The target is a bacterial YCII-related domain-containing protein, and the binder is a 126-residue nanobody. The site combines helices, strands and loops, with hydrophobic side chains lying among charged ones.

Target sequence: MTRPTFLYVLRLAANLQQDSAWTDRERGLVGAHFQYLKAATEAGQVLLAGRTNEPLDKTFGLVIFEADDESAARRFMEGDPAVKAGVMLATLHPYAVALKR

Starting nanobody: DVQLVESGGGLVQAGGSLRVSCAASGRTDIINAVGWFRQAPGKEREFVAAIRWYDGKTYYADSVKGRFTISRDSAKNTVYLQMNSLKPEDTAVYYCAADQAWFPLPGSAEKFYDYWGQGTQVTVSS

A model of the two together, with the target as the first chain:
Amino acid sequence: MTRPTFLYVLRLAANLQQDSAWTDRERGLVGAHFQYLKAATEAGQVLLAGRTNEPLDKTFGLVIFEADDESAARRFMEGDPAVKAGVMLATLHPYAVALKR
Amino acid sequence: DVQLVESGGGLVQAGGSLRVSCAASGRTDIINAVGWFRQAPGKEREFVAAIRWYDGKTYYADSVKGRFTISRDSAKNTVYLQMNSLKPEDTAVYYCAADQAWFPLPGSAEKFYDYWGQGTQVTVSS
Repeated sequence: MTRPTFLYVLRLAANLQQDSAWTDRERGLVGAHFQYLKAATEAGQVLLAGRTNEPLDKTFGLVIFEADDESAARRFMEGDPAVKAGVMLATLHPYAVALKR
Repeated sequence: DVQLVESGGGLVQAGGSLRVSCAASGRTDIINAVGWFRQAPGKEREFVAAIRWYDGKTYYADSVKGRFTISRDSAKNTVYLQMNSLKPEDTAVYYCAADQAWFPLPGSAEKFYDYWGQGTQVTVSS
């Protein structure tokens, strides 16, 4: 049973690309974001989630996941607590897994 | 998952120095930050210091700035807390903790840390 694959790409909102801008609120939202993706990974919907180890103005995250169609994929992306709250900006892309070990 | 083991606690006279260590093992590639917390008898656990894993940036509670230094040996997956100019008020069980969430700035609240060591006792006598 193979559902279409999508990718969303995450970047920190511009105003959060400096350490001094962060409060416990933003930290909590990033924690909720992690739990959202962890649950979706355990449920099999997310195939891979990760981030680059780079400074705040360059780092980005990738979420590769399955959804029934683009509308469902967008709801999943927009349901991410960090996206919903504007801590991270996200773009959604149809995706093909060409190679996997 | 990540396992954390503290060591190096002990008894030291006021004004003295002590270094505690936290050895990390398991999925250390997912660590975002390591922090030190401490809990004195009858008190809540409080933040002491943290180090961001990928670039080594350090953060300190005001009560320890200038006296404590957190550092990392990436070759050994070990974090150190060098404690100088120790006071009786520094007496506590010291815990290391690891945060794996993508988090540009380590949190100072214990709820942001997913993995915890068992603690090491530091006692500062007068």

Residues are numbered sequentially along each chain, without an antibody numbering scheme. At the start, CDR3 meets the target's Trp22, Arg27, Val30 and their neighbours, while CDR2 reaches its Asp19 and the loop from Asn53 to Pro55. All structures are computed, and every change in binding reflects how a structure prediction model rates the interface, with nothing measured. Each round mutates the best design so far, called the parent.

## Round 1: positions 103 and 105

Tryptophan goes in place of both Phe103 and Leu105 in CDR3. The phenylalanine rests on the target's Arg27 and Val30, and the leucine on its Asp19, Trp22 and Arg27.

The variant scores level with the parent, which stays. Trp103 reaches a hydrophobic patch including the target's Leu12 and Met88, and Trp105 makes a backbone hydrogen bond to Arg27. The binder's Trp102 loses the target's Thr59 and Met88, however, so one ring may simply displace another.

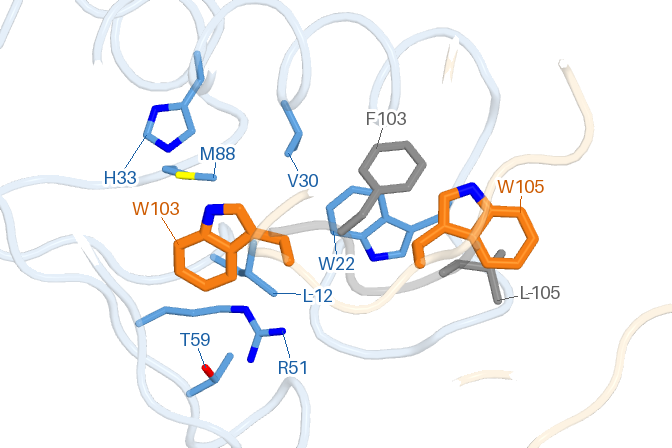
Tryptophans in place of Phe103 and Leu105 near the target's Trp22, Val30 and Met88, with old side chains gray, new ones orange and target residues blue. Throughout, dashed lines are the polar contacts of just the one model drawn; a bond that most other predictions lack is treated as absent in the text.

## Round 2: positions 52 and 54

CDR2 takes lysine in place of Arg52, which forms a salt bridge with the target's Asp19, and arginine in place of Tyr54, which lies along target residues Asn53 to Pro55.

Predicted binding is about unchanged, and neither mutation is kept. The nanobody shifts, Lys52 has no lasting contact, and Arg54 retains only Asn53. A new hydrogen bond from the binder's Asn32 to the target's Arg51 may offset the losses.

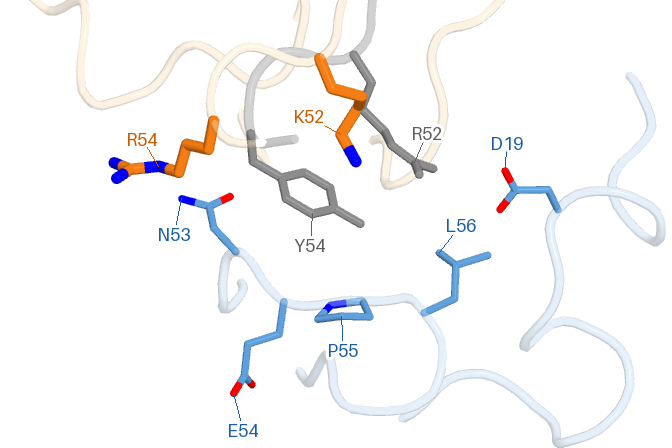
Lysine in place of Arg52 and arginine in place of Tyr54, with the target's Asp19, Asn53 and Pro55.

## Round 3: position 105

Methionine is tried in place of Leu105, which touches the target's Asp19, Trp22 and Arg27.

The model sees no real difference, so leucine stays. Methionine trades Arg27 for the target's Leu56, apparently an even exchange between similar hydrophobic side chains.

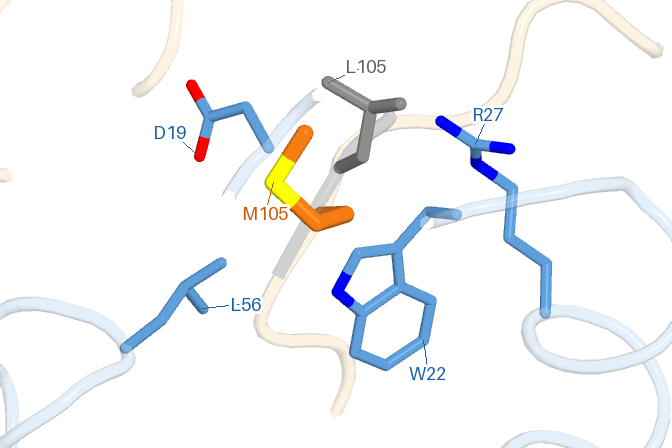
Methionine in place of Leu105, with the target's Asp19, Trp22, Arg27 and Leu56.

## Round 4: positions 105 and 108

Arginine goes in place of the same Leu105 and of Ser108, which has no lasting target contact.

This variant also ties with the parent in the model and is dropped. Arg105 hydrogen bonds to the backbone of the target's Trp22 and, through its own backbone, to Arg27, whose like charge may cancel the benefit. Arg108 finds no partner.

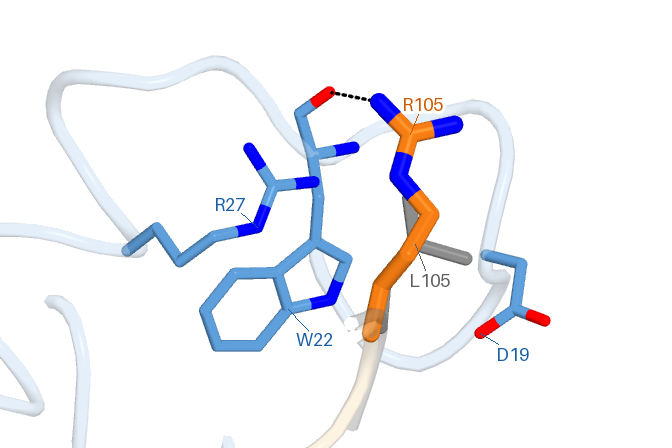
Arginine in place of Leu105, with the target's Asp19, Trp22 and Arg27.

## Round 5: positions 101 and 105

The mutations are arginine in place of Ala101, which makes no steady contact, and glycine in place of Leu105, beside the target's Trp22.

There is neither a predicted gain nor a loss, and the parent stands. Arg101 sits near the target's positive Arg51, and Gly105 only grazes Arg27. Both look unfavorable, so the contacts do not explain the tie.

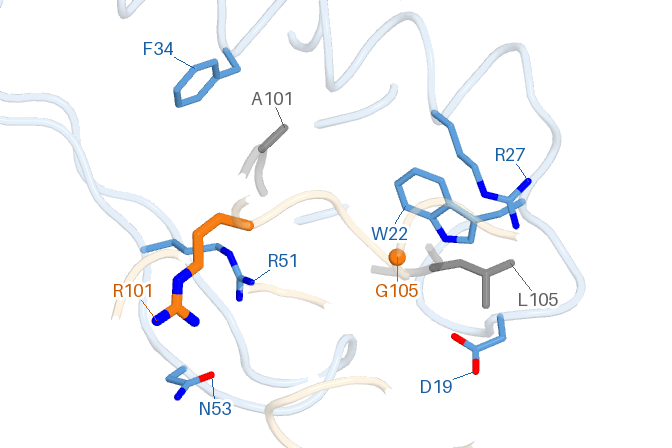
Arginine in place of Ala101 and glycine in place of Leu105, with the target's Trp22, Arg27 and Arg51.

## Round 6: positions 55 and 105

Glutamate goes in place of CDR2's Asp55, which has no steady partner, and valine in place of Leu105, which meets the target's Asp19, Trp22 and Arg27.

The pair brings a predicted gain and becomes the parent. Val105 keeps Asp19 and Trp22 and makes a backbone hydrogen bond to Arg27. Glu55 has no lasting contact, and the binder's Arg52 loses its salt bridge. Compact valine may seat the loop better, but the same hydrogen bond came without a gain in rounds 1 and 4, and neither mutation is tested alone.

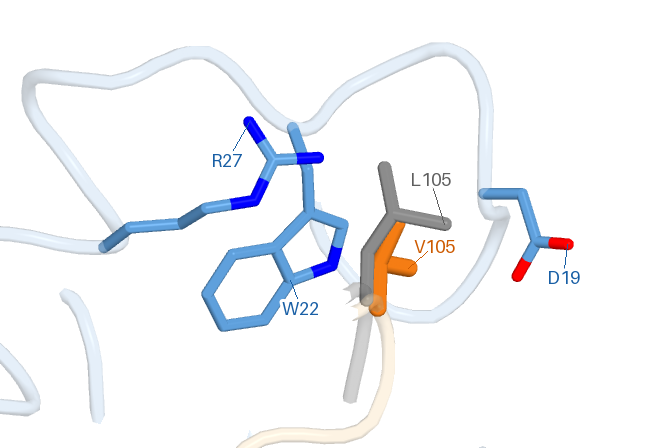
Valine in place of Leu105, with the target's Asp19, Trp22 and Arg27.

## Round 7: position 101

Tyrosine is tested in place of Ala101, which just brushes the target's Phe34.

It scores alongside the parent and is not retained. The new ring lies against Phe34, but the binder's Gln100 loses that contact, which suggests an exchange with little net benefit.

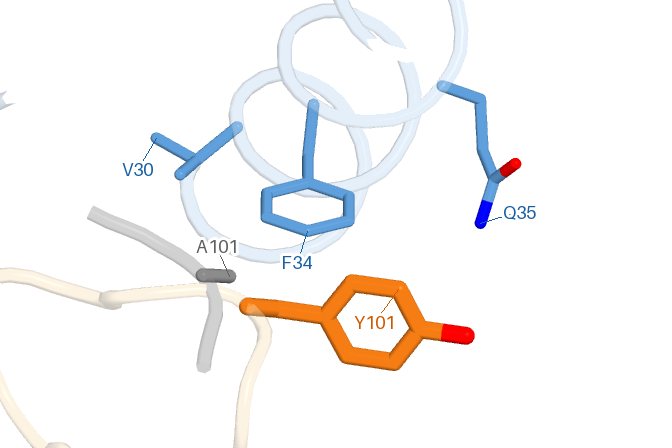
Tyrosine in place of Ala101, with the target's Val30, Phe34 and Gln35.

## Round 8: positions 57 and 103

Asparagine goes in place of Lys57, salt-bridged to the target's Asp19, and methionine in place of Phe103, which rests on its Arg27 and Val30.

By the model, this design is more likely to bind, and both mutations carry forward. Met103 keeps the same partners, while Asn57 only skims Asp19. Elsewhere, the binder's Tyr59 now hydrogen bonds to Asp19, and its Glu55 forms a salt bridge with the target's Arg51. These indirect changes may explain the gain, though either mutation could cause them.

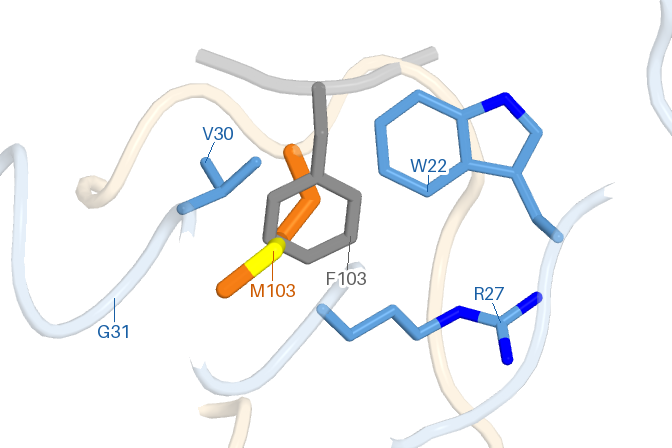
Methionine in place of Phe103, with the target's Trp22, Arg27 and Val30.

## Round 9: positions 103 and 107

CDR3 receives leucine in place of Met103, which contacts the target's Arg27 and Val30, and valine in place of Gly107, which grazes Arg27.

A large predicted loss follows, and the parent stays. The model cannot place the nanobody reliably, leaving no contacts to interpret. The loop may need glycine's small size or backbone freedom, but branched leucine could also be responsible.

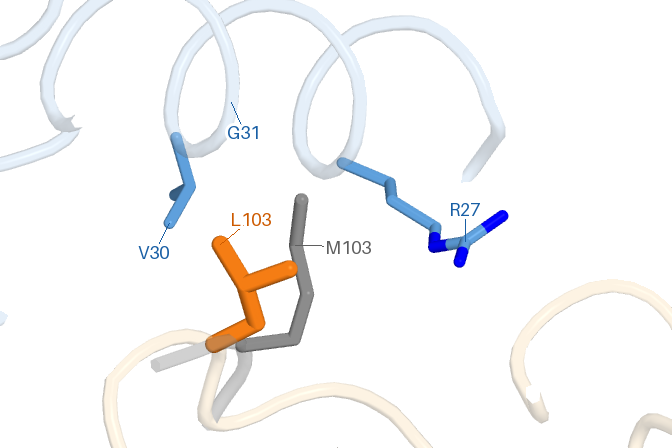
Leucine in place of Met103, with the target's Arg27, Val30 and Gly31.

## Round 10: positions 54 and 59

Alanine goes in place of the binder's Tyr54, which touches the target's Asn53, and lysine in place of Tyr59, which leans on and hydrogen bonds to Asp19.

The variant scores below the parent and is set aside. Ala54 still reaches Asn53, but Lys59 leaves Asp19 and lies near the target's positive Arg27. The binder's Glu55 also loses its salt bridge. Lost polar contacts and charge repulsion plausibly add up.

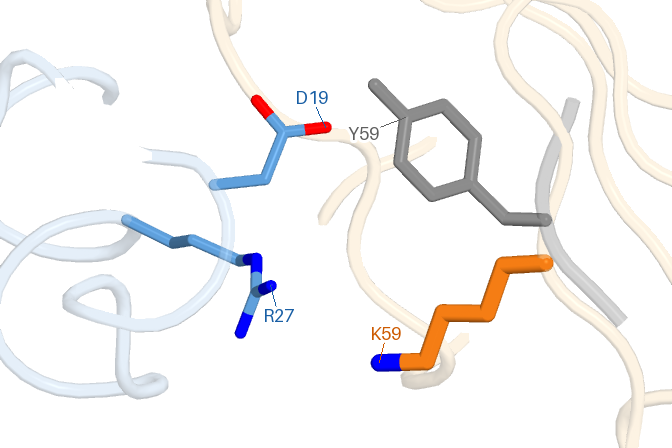
Lysine in place of Tyr59, with the target's Asp19 and Arg27.

## Round 11: position 104

The mutation is tyrosine in place of Pro104, which sits against the target's Leu12, Trp22 and Val30.

The predicted gain is large, making this the new parent. Tyr104 keeps all three contacts and extends to the target's Arg51, Leu56, Thr59 and Met88. The credit is tyrosine's alone, and its ring probably fills a largely hydrophobic pocket that proline only partly occupies.

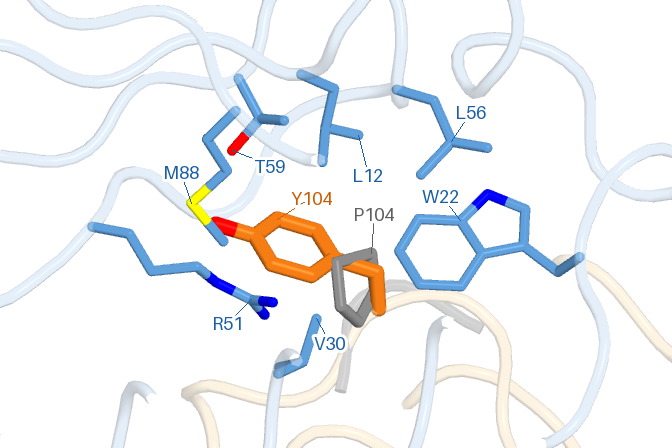
Tyrosine in place of Pro104, with the target's Leu12, Trp22, Val30, Arg51, Leu56, Thr59 and Met88.

## Round 12: positions 57 and 104

Tyrosine goes in place of Asn57, by now hydrogen bonded to the target's Asp19, and leucine in place of Tyr104 in the pocket.

The model finds this variant far less likely to bind, so it is discarded. Leu104 reaches only the target's Leu12, Trp22 and Arg51, and Tyr57 loses the hydrogen bond. An underfilled pocket would agree with round 11, although both mutations may contribute.

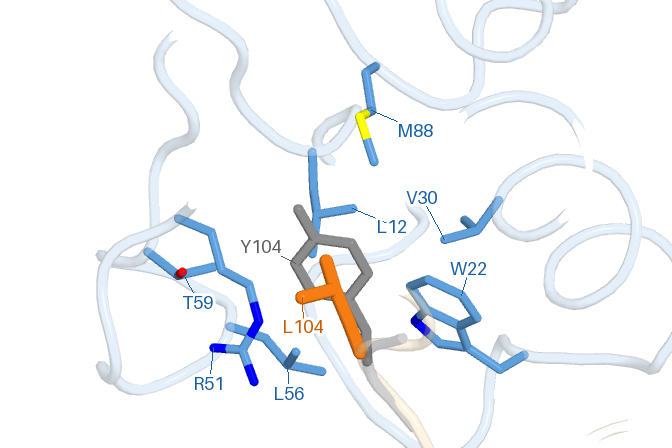
Leucine in place of Tyr104, with the target's Leu12, Trp22, Arg51 and Met88.

## Round 13: positions 54 and 59

Phenylalanine goes in place of both Tyr54, next to the target's Asn53, and Tyr59, the hydrogen bond donor to its Asp19.

The result is a predicted loss, and both tyrosines stay. Each ring keeps its neighbour, but Phe59 has no hydroxyl to offer Asp19. That is a likely cost, though the change at 54 may share the blame.

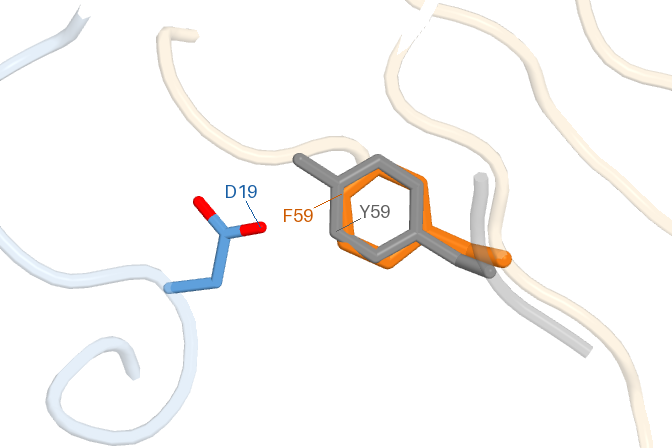
Phenylalanine in place of Tyr59, with the target's Asp19.

## Round 14: positions 105 and 106

Methionine goes in place of Val105, which touches the target's Asp19 and Trp22, and valine in place of Pro106. Both old residues make backbone hydrogen bonds to the target's Arg27.

The design scores far below the parent and is dropped. Both bonds to Arg27 vanish, Val106's backbone bonds to Asp19 instead, and the binder's Tyr104 loses the target's Val30. Methionine was tolerated on an earlier parent, so suspicion falls on removing proline, which may hold the loop's shape.

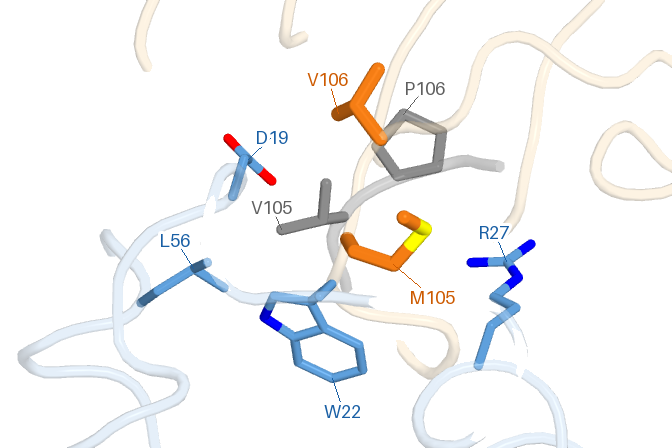
Methionine in place of Val105 and valine in place of Pro106, with the target's Asp19, Trp22 and Arg27.

## Round 15: positions 107 and 109

Tyrosine goes in place of Gly107 and histidine in place of Ala109, which lightly touch the target's Arg27 and Asp24, respectively.

The predicted loss is large, and the parent is kept. No reliable binding arrangement emerges. As in round 9, Gly107 is replaced, hinting that bulk fits poorly here, but neither round isolates it.

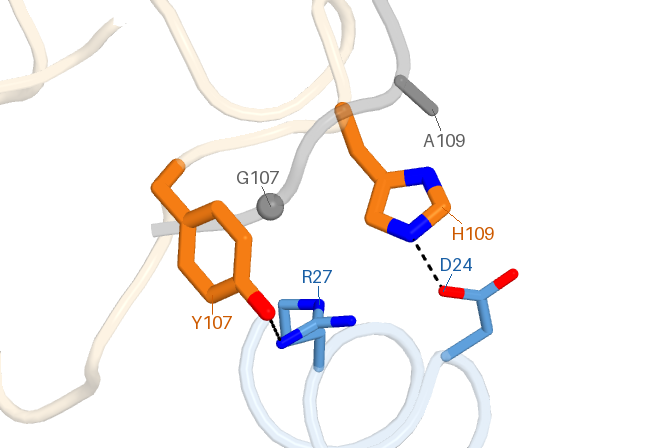
Tyrosine in place of Gly107 and histidine in place of Ala109, with the target's Asp24 and Arg27.

## Round 16: positions 54 and 105

Phenylalanine goes in place of Tyr54, beside the target's Asn53, and isoleucine in place of Val105, which meets its Asp19, Trp22 and Arg27.

The variant is less likely to bind, by the model, and is not kept. Both positions retain their contacts and Ile105 adds the target's Leu56, so contacts do not explain the loss. Phe54 also appears in round 13's loss, but never alone.

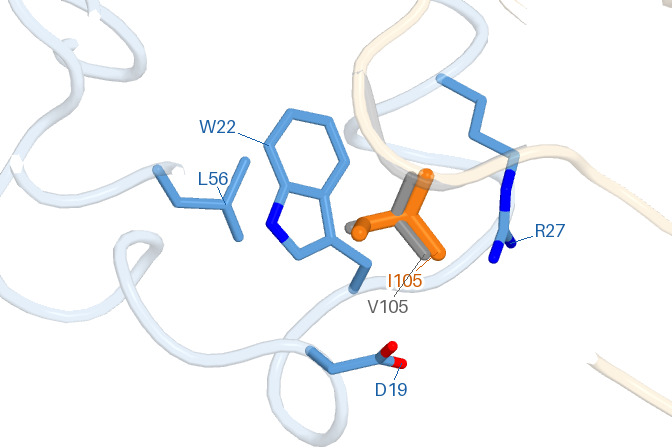
Isoleucine in place of Val105, with the target's Asp19, Trp22, Arg27 and Leu56.

## The final design

The best design comes from round 11 and carries Glu55, Asn57, Met103, Tyr104 and Val105. It scores far above the start, with a confidently predicted interface.

Final sequence: DVQLVESGGGLVQAGGSLRVSCAASGRTDIINAVGWFRQAPGKEREFVAAIRWYEGNTYYADSVKGRFTISRDSAKNTVYLQMNSLKPEDTAVYYCAADQAWMYVPGSAEKFYDYWGQGTQVTVSS

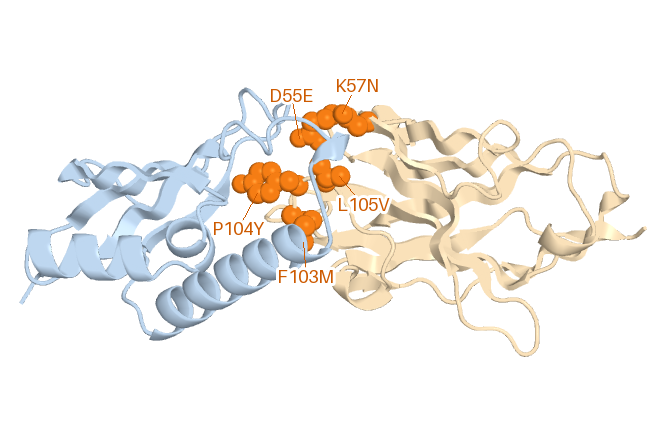
The final complex, with the target pale blue, the binder pale orange and side chains that differ from the start as orange spheres.

## What the target wants

The predictions most clearly favor a large aromatic side chain at binder position 104, where tyrosine fills the pocket lined by the target's Leu12, Trp22, Val30, Arg51, Leu56, Thr59 and Met88. Around it, they favor flexible, hydrophobic Met103 against the target's Arg27 and Val30, and compact Val105 with Pro106, whose backbones bond to Arg27. The binder's Gln100 and Trp102 cover the target's Phe34, and Phe112 covers its Asp24 and Arg27.

In CDR2, the model favors neutral hydrogen bond donors, Asn57 and Tyr59, facing the target's Asp19, along with Tyr54 and Glu55 by the loop around its Asn53. The starting salt bridges to Asp19 appear dispensable.

The changes to avoid, all inferred from paired mutations, are shrinking Tyr104, replacing Pro106, adding bulk at Gly107 or Ala109, and removing the hydroxyls of Tyr54 and Tyr59. No variant that adds positive charge near the target's Arg27 or Arg51 brings a predicted gain.